Engineer: This site asks a binder to cover exposed leucines and a tryptophan while also suiting the charged and polar side chains around them. It belongs to a bacterial VapC family toxin of a type II toxin-antitoxin system.

The target sequence is: MILYVESSAVLAWLLGEPTQRDVLATLTRAKRLVCSRLTLVEVDRTLHVAVAIGRIDATEAKTARELLARVRQQWAVLELTEQVCRRSGQRFPQEPVRTLDALHLASMLELQSLEPKIQPLTLDQRVRENALLLGFQPLP

The starting minibinder, 78 residues long, is: SLEQAKLEMVLYALRFKPSQELKIVKKGATEAQLEKFISEIEDIASVISKLQNEENAKKIKDLADELIAKLKEAYGAQ

Analyst: The structures are computed, and every effect on binding is a judgment from a modelled interface, with nothing measured. Each mutant is built on the best design so far, the template, and compared with it.

Engineer: Take Y to L at position 12 with A to V at position 13, in the binder's first helix. Y12 lies against target W13, L14 and L67 and hydrogen-bonds to the L14 backbone, while A13 touches target Q20. Tell me plainly whether the pair helps or harms binding.

Analyst: It harms predicted binding severely. The mutant cannot be placed reliably on the target, so there are no new contacts to read. Losing tyrosine's ring and hydroxyl is a plausible cause, but this pair cannot separate the two mutations.

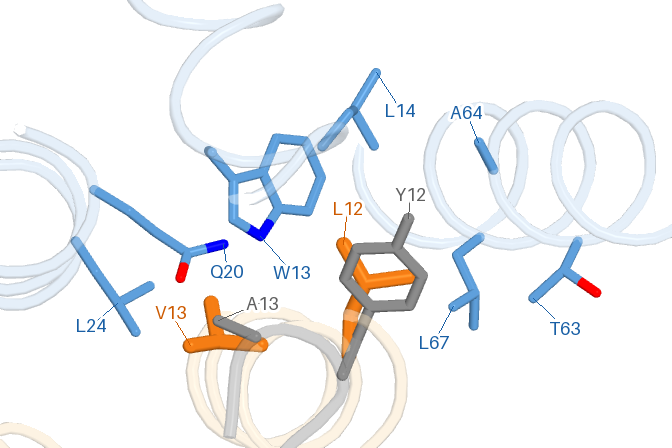
Y to L at position 12 and A to V at position 13, with old side chains gray, new ones orange, and target residues including W13, L14 and Q20 blue. Dashes in these pictures mark polar contacts in a single prediction; the text goes by what most predictions agree on, which may be fewer bonds.

Engineer: Binder E8 forms a salt bridge with target R70, and A13 meets target Q20. How does E to D at position 8 with A to Y at position 13 change affinity?

Analyst: It probably leaves it unchanged. D8 keeps the bridge, while Y13 reaches target W13, G16 and L24 and hydrogen-bonds to the Q20 backbone. There seems to be room for a ring, though the added contact brings no evident gain.

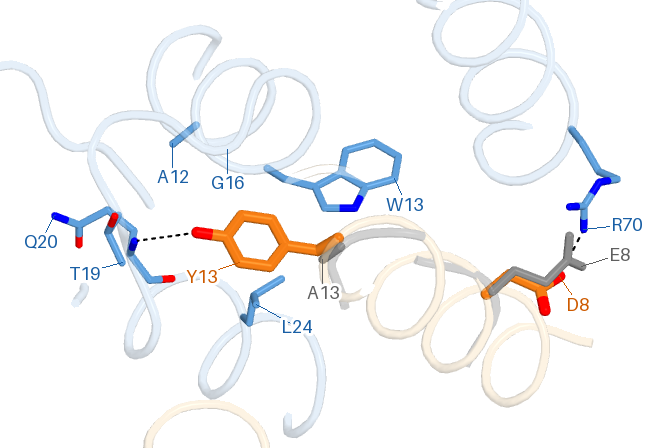
E to D at position 8 and A to Y at position 13, with target R70, W13 and Q20.

Engineer: In the binder's second helix, I44 rests on target R21, and L51 on target A25 and T28. For I to L at position 44 with L to M at position 51, which way does binding move?

Analyst: No shift is predicted. M51 adds target L24, but L44 only grazes target Q20 and R21, and binder D43 and I48 lose packing. Gains and losses may cancel.

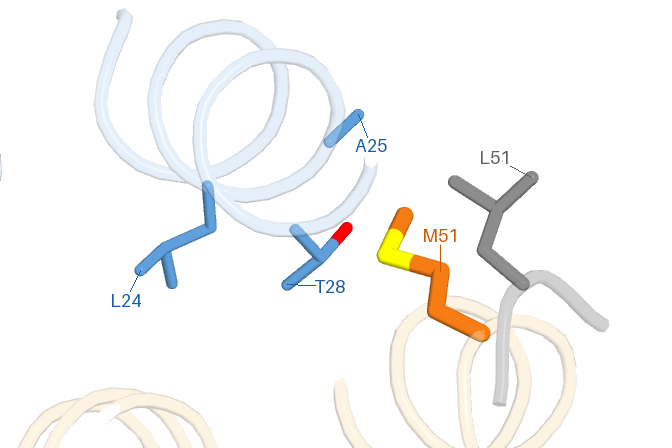
L to M at position 51, with target L24, A25 and T28.

Engineer: Now E to D at position 8 comes with L to I at position 51, altering the partners of target R70 and of target A25 and T28. Does that help or harm?

Analyst: Neither, really, in the prediction. D8 again holds the bridge, and I51 keeps A25 but loses T28. Position 51 appears tolerant of different hydrophobic shapes.

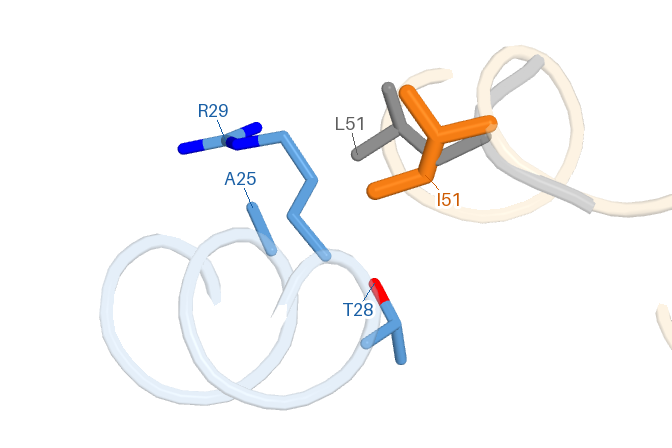
L to I at position 51, with target A25, T28 and R29.

Engineer: Binder Q4 has no lasting contact with the target. How does Q to E at position 4 change affinity?

Analyst: Predicted affinity stays about level. E4 finds no partner either, which likely explains why the charge matters little. The starting design is still the template.

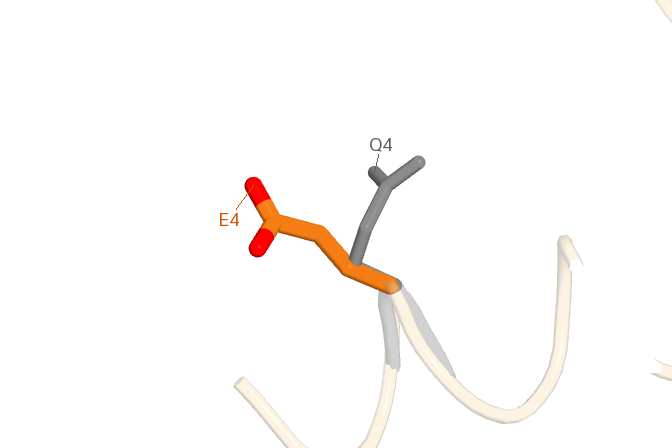
Q to E at position 4, with no target residue close enough to draw.

Engineer: Binder I48 sits against target L24 and A25, while K72, in the third helix, makes no regular target contact. Which way does binding go with I to Q at position 48 and K to R at position 72?

Analyst: Upward: predicted binding improves, and both mutations enter the template. Q48 lies against target T28 and hydrogen-bonds to it, while R72 stays off the interface. Among other shifts, binder M9 trades target W75 for L27, and binder L51 gains target R29. An amide suits threonine's polar side chain, so the new bond is a plausible cause, although neither mutation is tested alone.

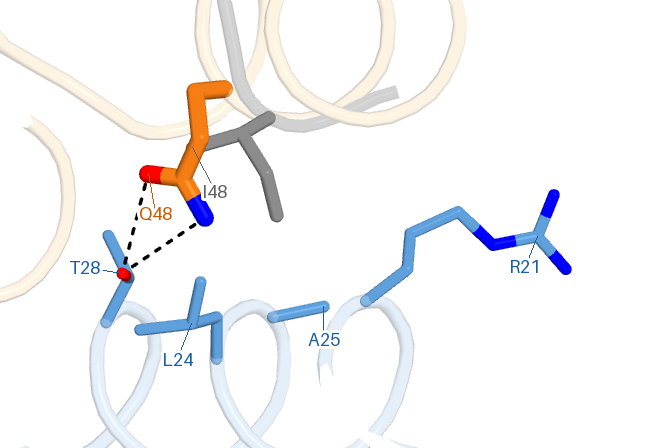
I to Q at position 48, with target L24, A25 and T28.

Engineer: Binder S1 only brushes target Q74. Does S to N at position 1 help or harm binding?

Analyst: Neither, as modelled. N1 makes the same faint contact, so one small polar residue seems as good as the other at this chain end.

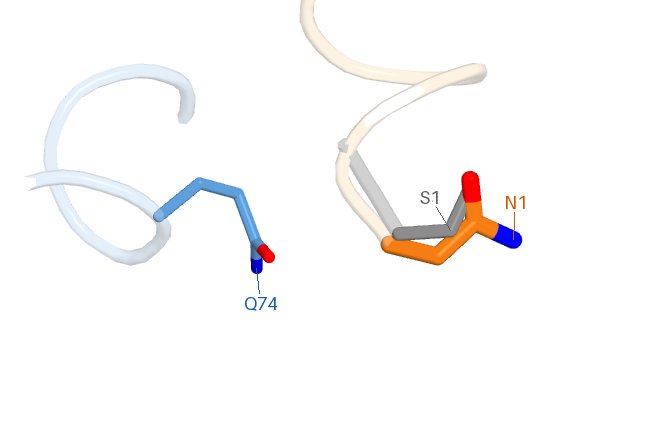
S to N at position 1, with target Q74.

Engineer: In the template, binder L2 leans on target K31 and makes a backbone hydrogen bond to target Q74. What does L to Q at position 2 do to affinity?

Analyst: Little or nothing is expected. Q2 replaces those contacts with a hydrogen bond to the K31 backbone, apparently an even trade.

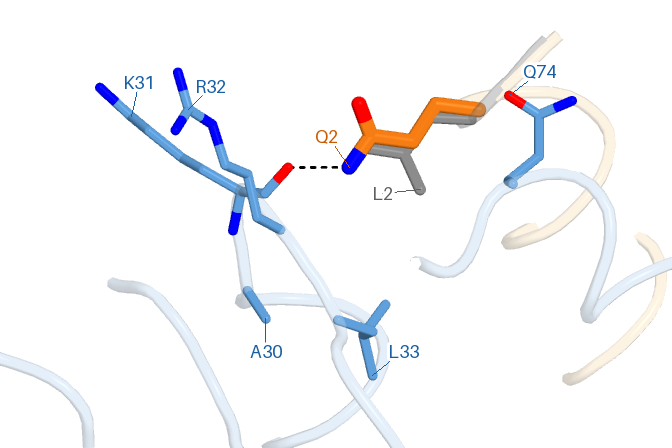
L to Q at position 2, with target K31, L33 and Q74.

Engineer: Consider A to V at position 13 alone, where alanine touches target Q20. In which direction does binding move?

Analyst: In neither, by the prediction. V13 keeps Q20 and adds target L24, while binder Y12 loses its packing with target W13. Since valine is tolerated, suspicion for the earlier collapse falls on replacing Y12, though the template has changed since.

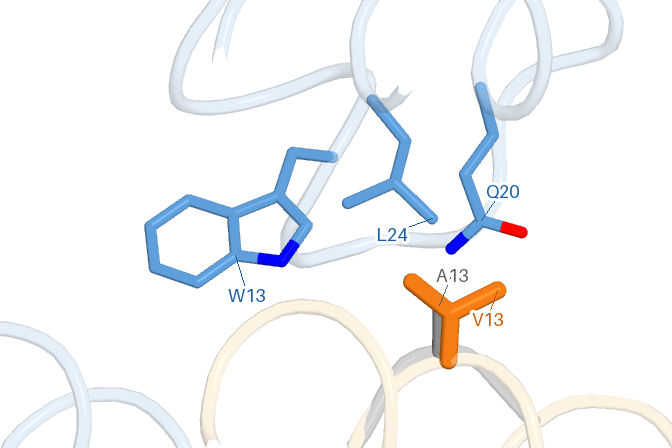
A to V at position 13, with target W13, Q20 and L24.

Engineer: Binder F16 covers target L15 and G16. Tell me whether F to N at position 16 helps or harms.

Analyst: It harms predicted binding. N16 holds no stable target contact. Glycine leaves backbone exposed for a flat ring to lie on, and a short polar amide probably cannot cover that patch.

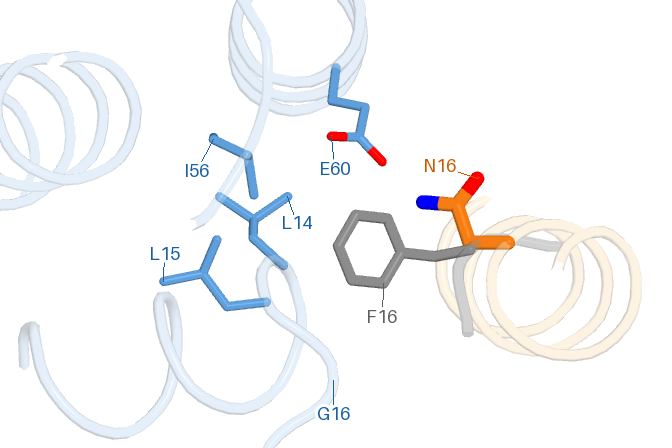
F to N at position 16, with target L15, G16 and I56.

Engineer: Binder S1 skims target Q74, and A13 meets target Q20. How does S to N at position 1 with A to E at position 13 change affinity?

Analyst: It lowers predicted affinity sharply. N1 still skims Q74, while E13 moves from Q20 to target L24. The position 1 mutation is neutral alone, which points to glutamate, perhaps because a charge gives up water to sit beside leucine and gets no salt bridge in return.

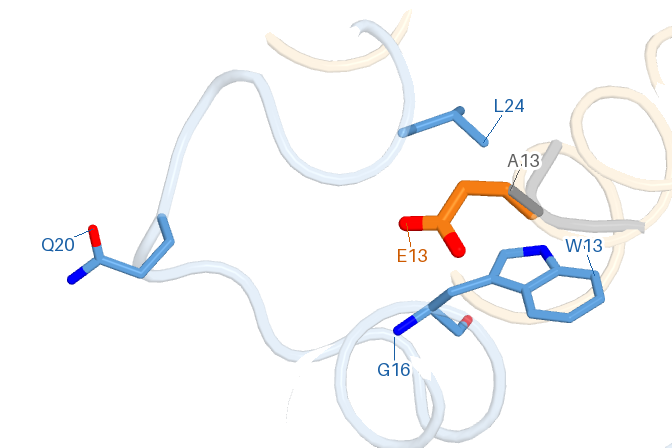
A to E at position 13, with target W13, Q20 and L24.

Engineer: Binder L2 contacts target K31 and Q74, and Q48 bonds to target T28. Give me the direction for L to Q at position 2 with Q to Y at position 48.

Analyst: Downward: modelled binding deteriorates. Q2 hydrogen-bonds to K31 and Q74, but Y48 leaves T28 for target R21 and L24, and binder D43 loses its salt bridge to R21. With the position 2 mutation neutral alone, tyrosine is the likelier cause. Like the original isoleucine, it makes no bond to T28.

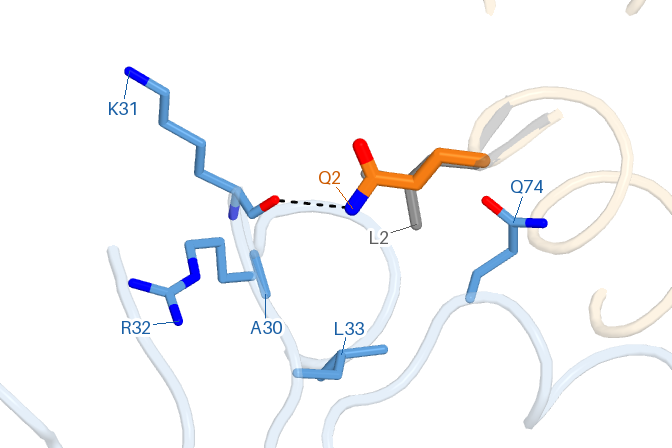
L to Q at position 2, with target K31 and Q74.

Engineer: E to S at position 8 replaces the acid that pairs with target R70. Does it help or harm?

Analyst: Neither, really, as computed. The salt bridge is gone, and S8 only grazes target L67 and V71. The bridge seems to contribute little, as is common when water competes for the charges.

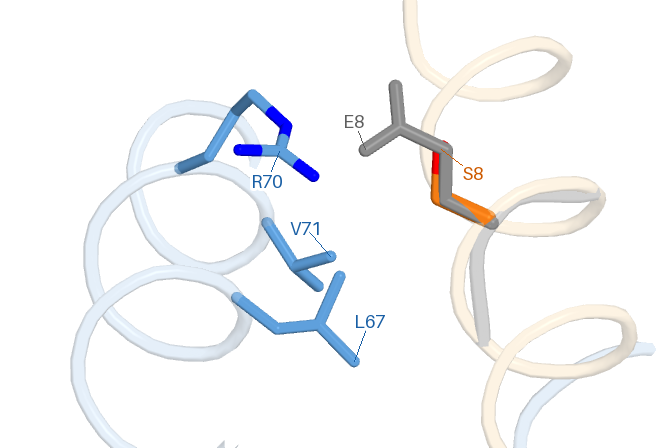
E to S at position 8, with target L67, R70 and V71.

Engineer: Binder M9 nestles among target W13, L27 and V71, with a backbone hydrogen bond to W13, and binder A13 touches target Q20. How does M to L at position 9 with A to H at position 13 affect affinity?

Analyst: A large drop is predicted. Yet L9 keeps the same partners, and H13 hydrogen-bonds to Q20 and adds target L24, so their contacts don't explain it. Elsewhere, binder L2, K6 and Y12 lose contacts with target K31, A30 and W13, respectively. The helix may sit less well, and either mutation could be responsible.

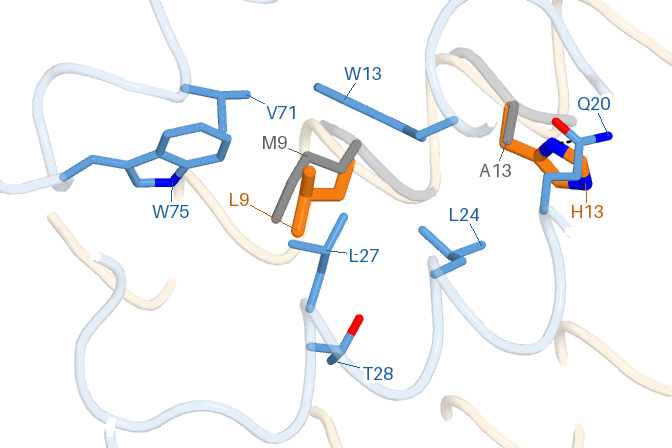
M to L at position 9 and A to H at position 13, with target W13, Q20, L27 and V71.

Engineer: P18, in the binder's first helix, has no persistent target contact. Which way does binding move with P to F at position 18?

Analyst: Upward in the prediction, and F18 joins the template. It makes no persistent contact either, though binder K23 gains a salt bridge with target E60. That bridge also appears in neutral mutants, so it is a weak explanation. Proline lacks the backbone hydrogen that helices use for bonding, and replacing it may steady this helix.

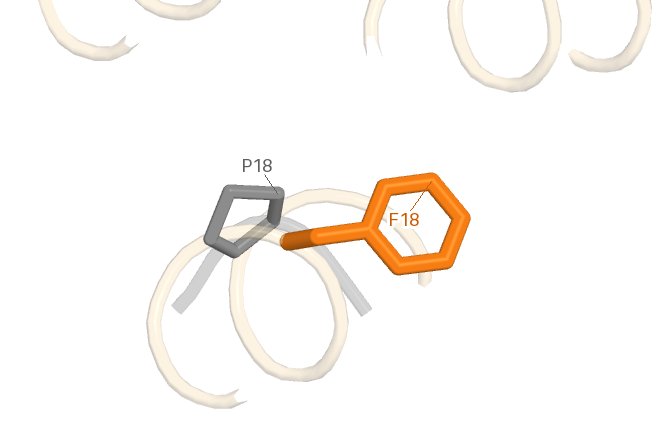
P to F at position 18, with no target residue close enough to draw.

Engineer: Binder F16 now touches target L15, G16 and I56, and A13 still meets target Q20. Does A to L at position 13 with F to Y at position 16 help or harm?

Analyst: It is expected to harm binding. L13 keeps Q20, but Y16 loses I56, and binder Y12 slips off target W13. The added hydroxyl may suit that hydrophobic patch poorly, or leucine may crowd the helix; the pair leaves this open.

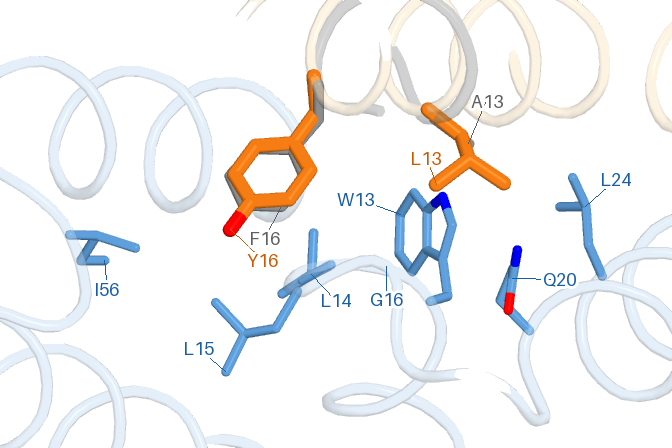
A to L at position 13 and F to Y at position 16, with target L15, G16, Q20 and I56.

Engineer: On this template, how does S to N at position 1 change affinity, with serine scarcely reaching target Q74?

Analyst: Computed affinity is about the same. N1 is equally marginal, so the template keeps serine.

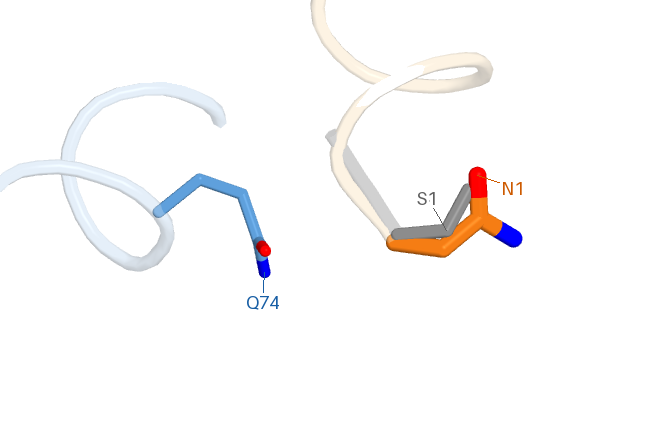
S to N at position 1, beside target Q74.

Engineer: Binder F16 covers target L15, G16 and I56, while K17 brushes target G16 and Q20. What is the direction for F to V at position 16 with K to W at position 17?

Analyst: Downward: predicted binding weakens. W17 settles against target Q20 and R21, but V16 only skims target L14, L15 and G16, and binder Q20 and K23 lose their bonds to target E60. Losing the phenyl ring is a likely cause, as with asparagine, though tryptophan may contribute.

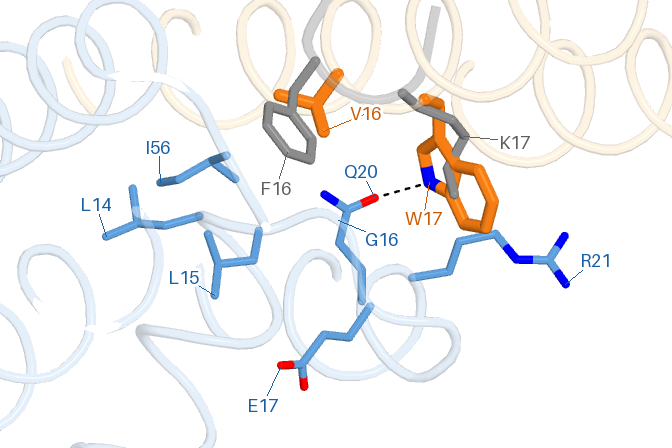
F to V at position 16 and K to W at position 17, with target L15, G16, Q20 and R21.

Engineer: Which design is best overall?

Analyst: The one carrying I to Q at position 48, K to R at position 72 and P to F at position 18. Its predicted binding is far better than the starting design's, and its interface is modelled with confidence.

Its sequence is: SLEQAKLEMVLYALRFKFSQELKIVKKGATEAQLEKFISEIEDIASVQSKLQNEENAKKIKDLADELIAKLREAYGAQ

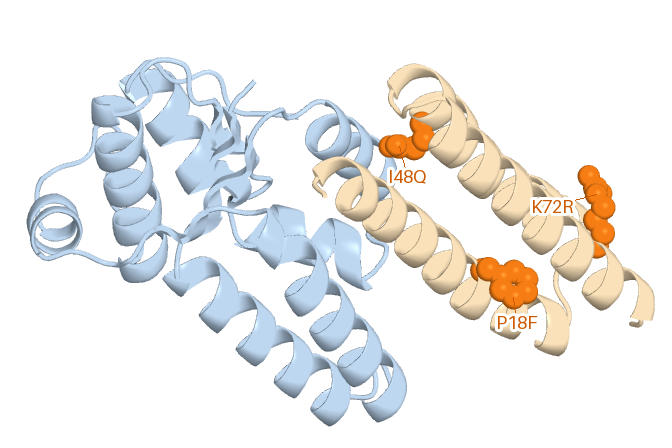
The final complex, target pale blue and binder pale orange, with side chains that differ from the start as orange spheres.

Engineer: What does this target want from a binder?

Analyst: The predictions favor a first helix with a hydrophobic face: M9 against target W13, L27 and V71, Y12 on target W13, L14 and L67 with a hydrogen bond to the L14 backbone, and F16 over target L15, G16 and I56. The case is most direct for F16, since M9 and Y12 change only in pairs. That helix also does better with phenylalanine than proline at position 18.

On the second helix, they favor glutamine at position 48 bonding to target T28, with binder D43, I44 and V47 around target R21. Binder positions 1, 2, 4, 8, 44 and 51 tolerate the substitutions tried, and position 13 accepts alanine, valine or tyrosine. The predictions argue against glutamate at 13, small side chains at 16 and tyrosine at 48. They also suggest avoiding leucine at 12, leucine at 9 combined with histidine at 13, and leucine at 13 combined with tyrosine at 16.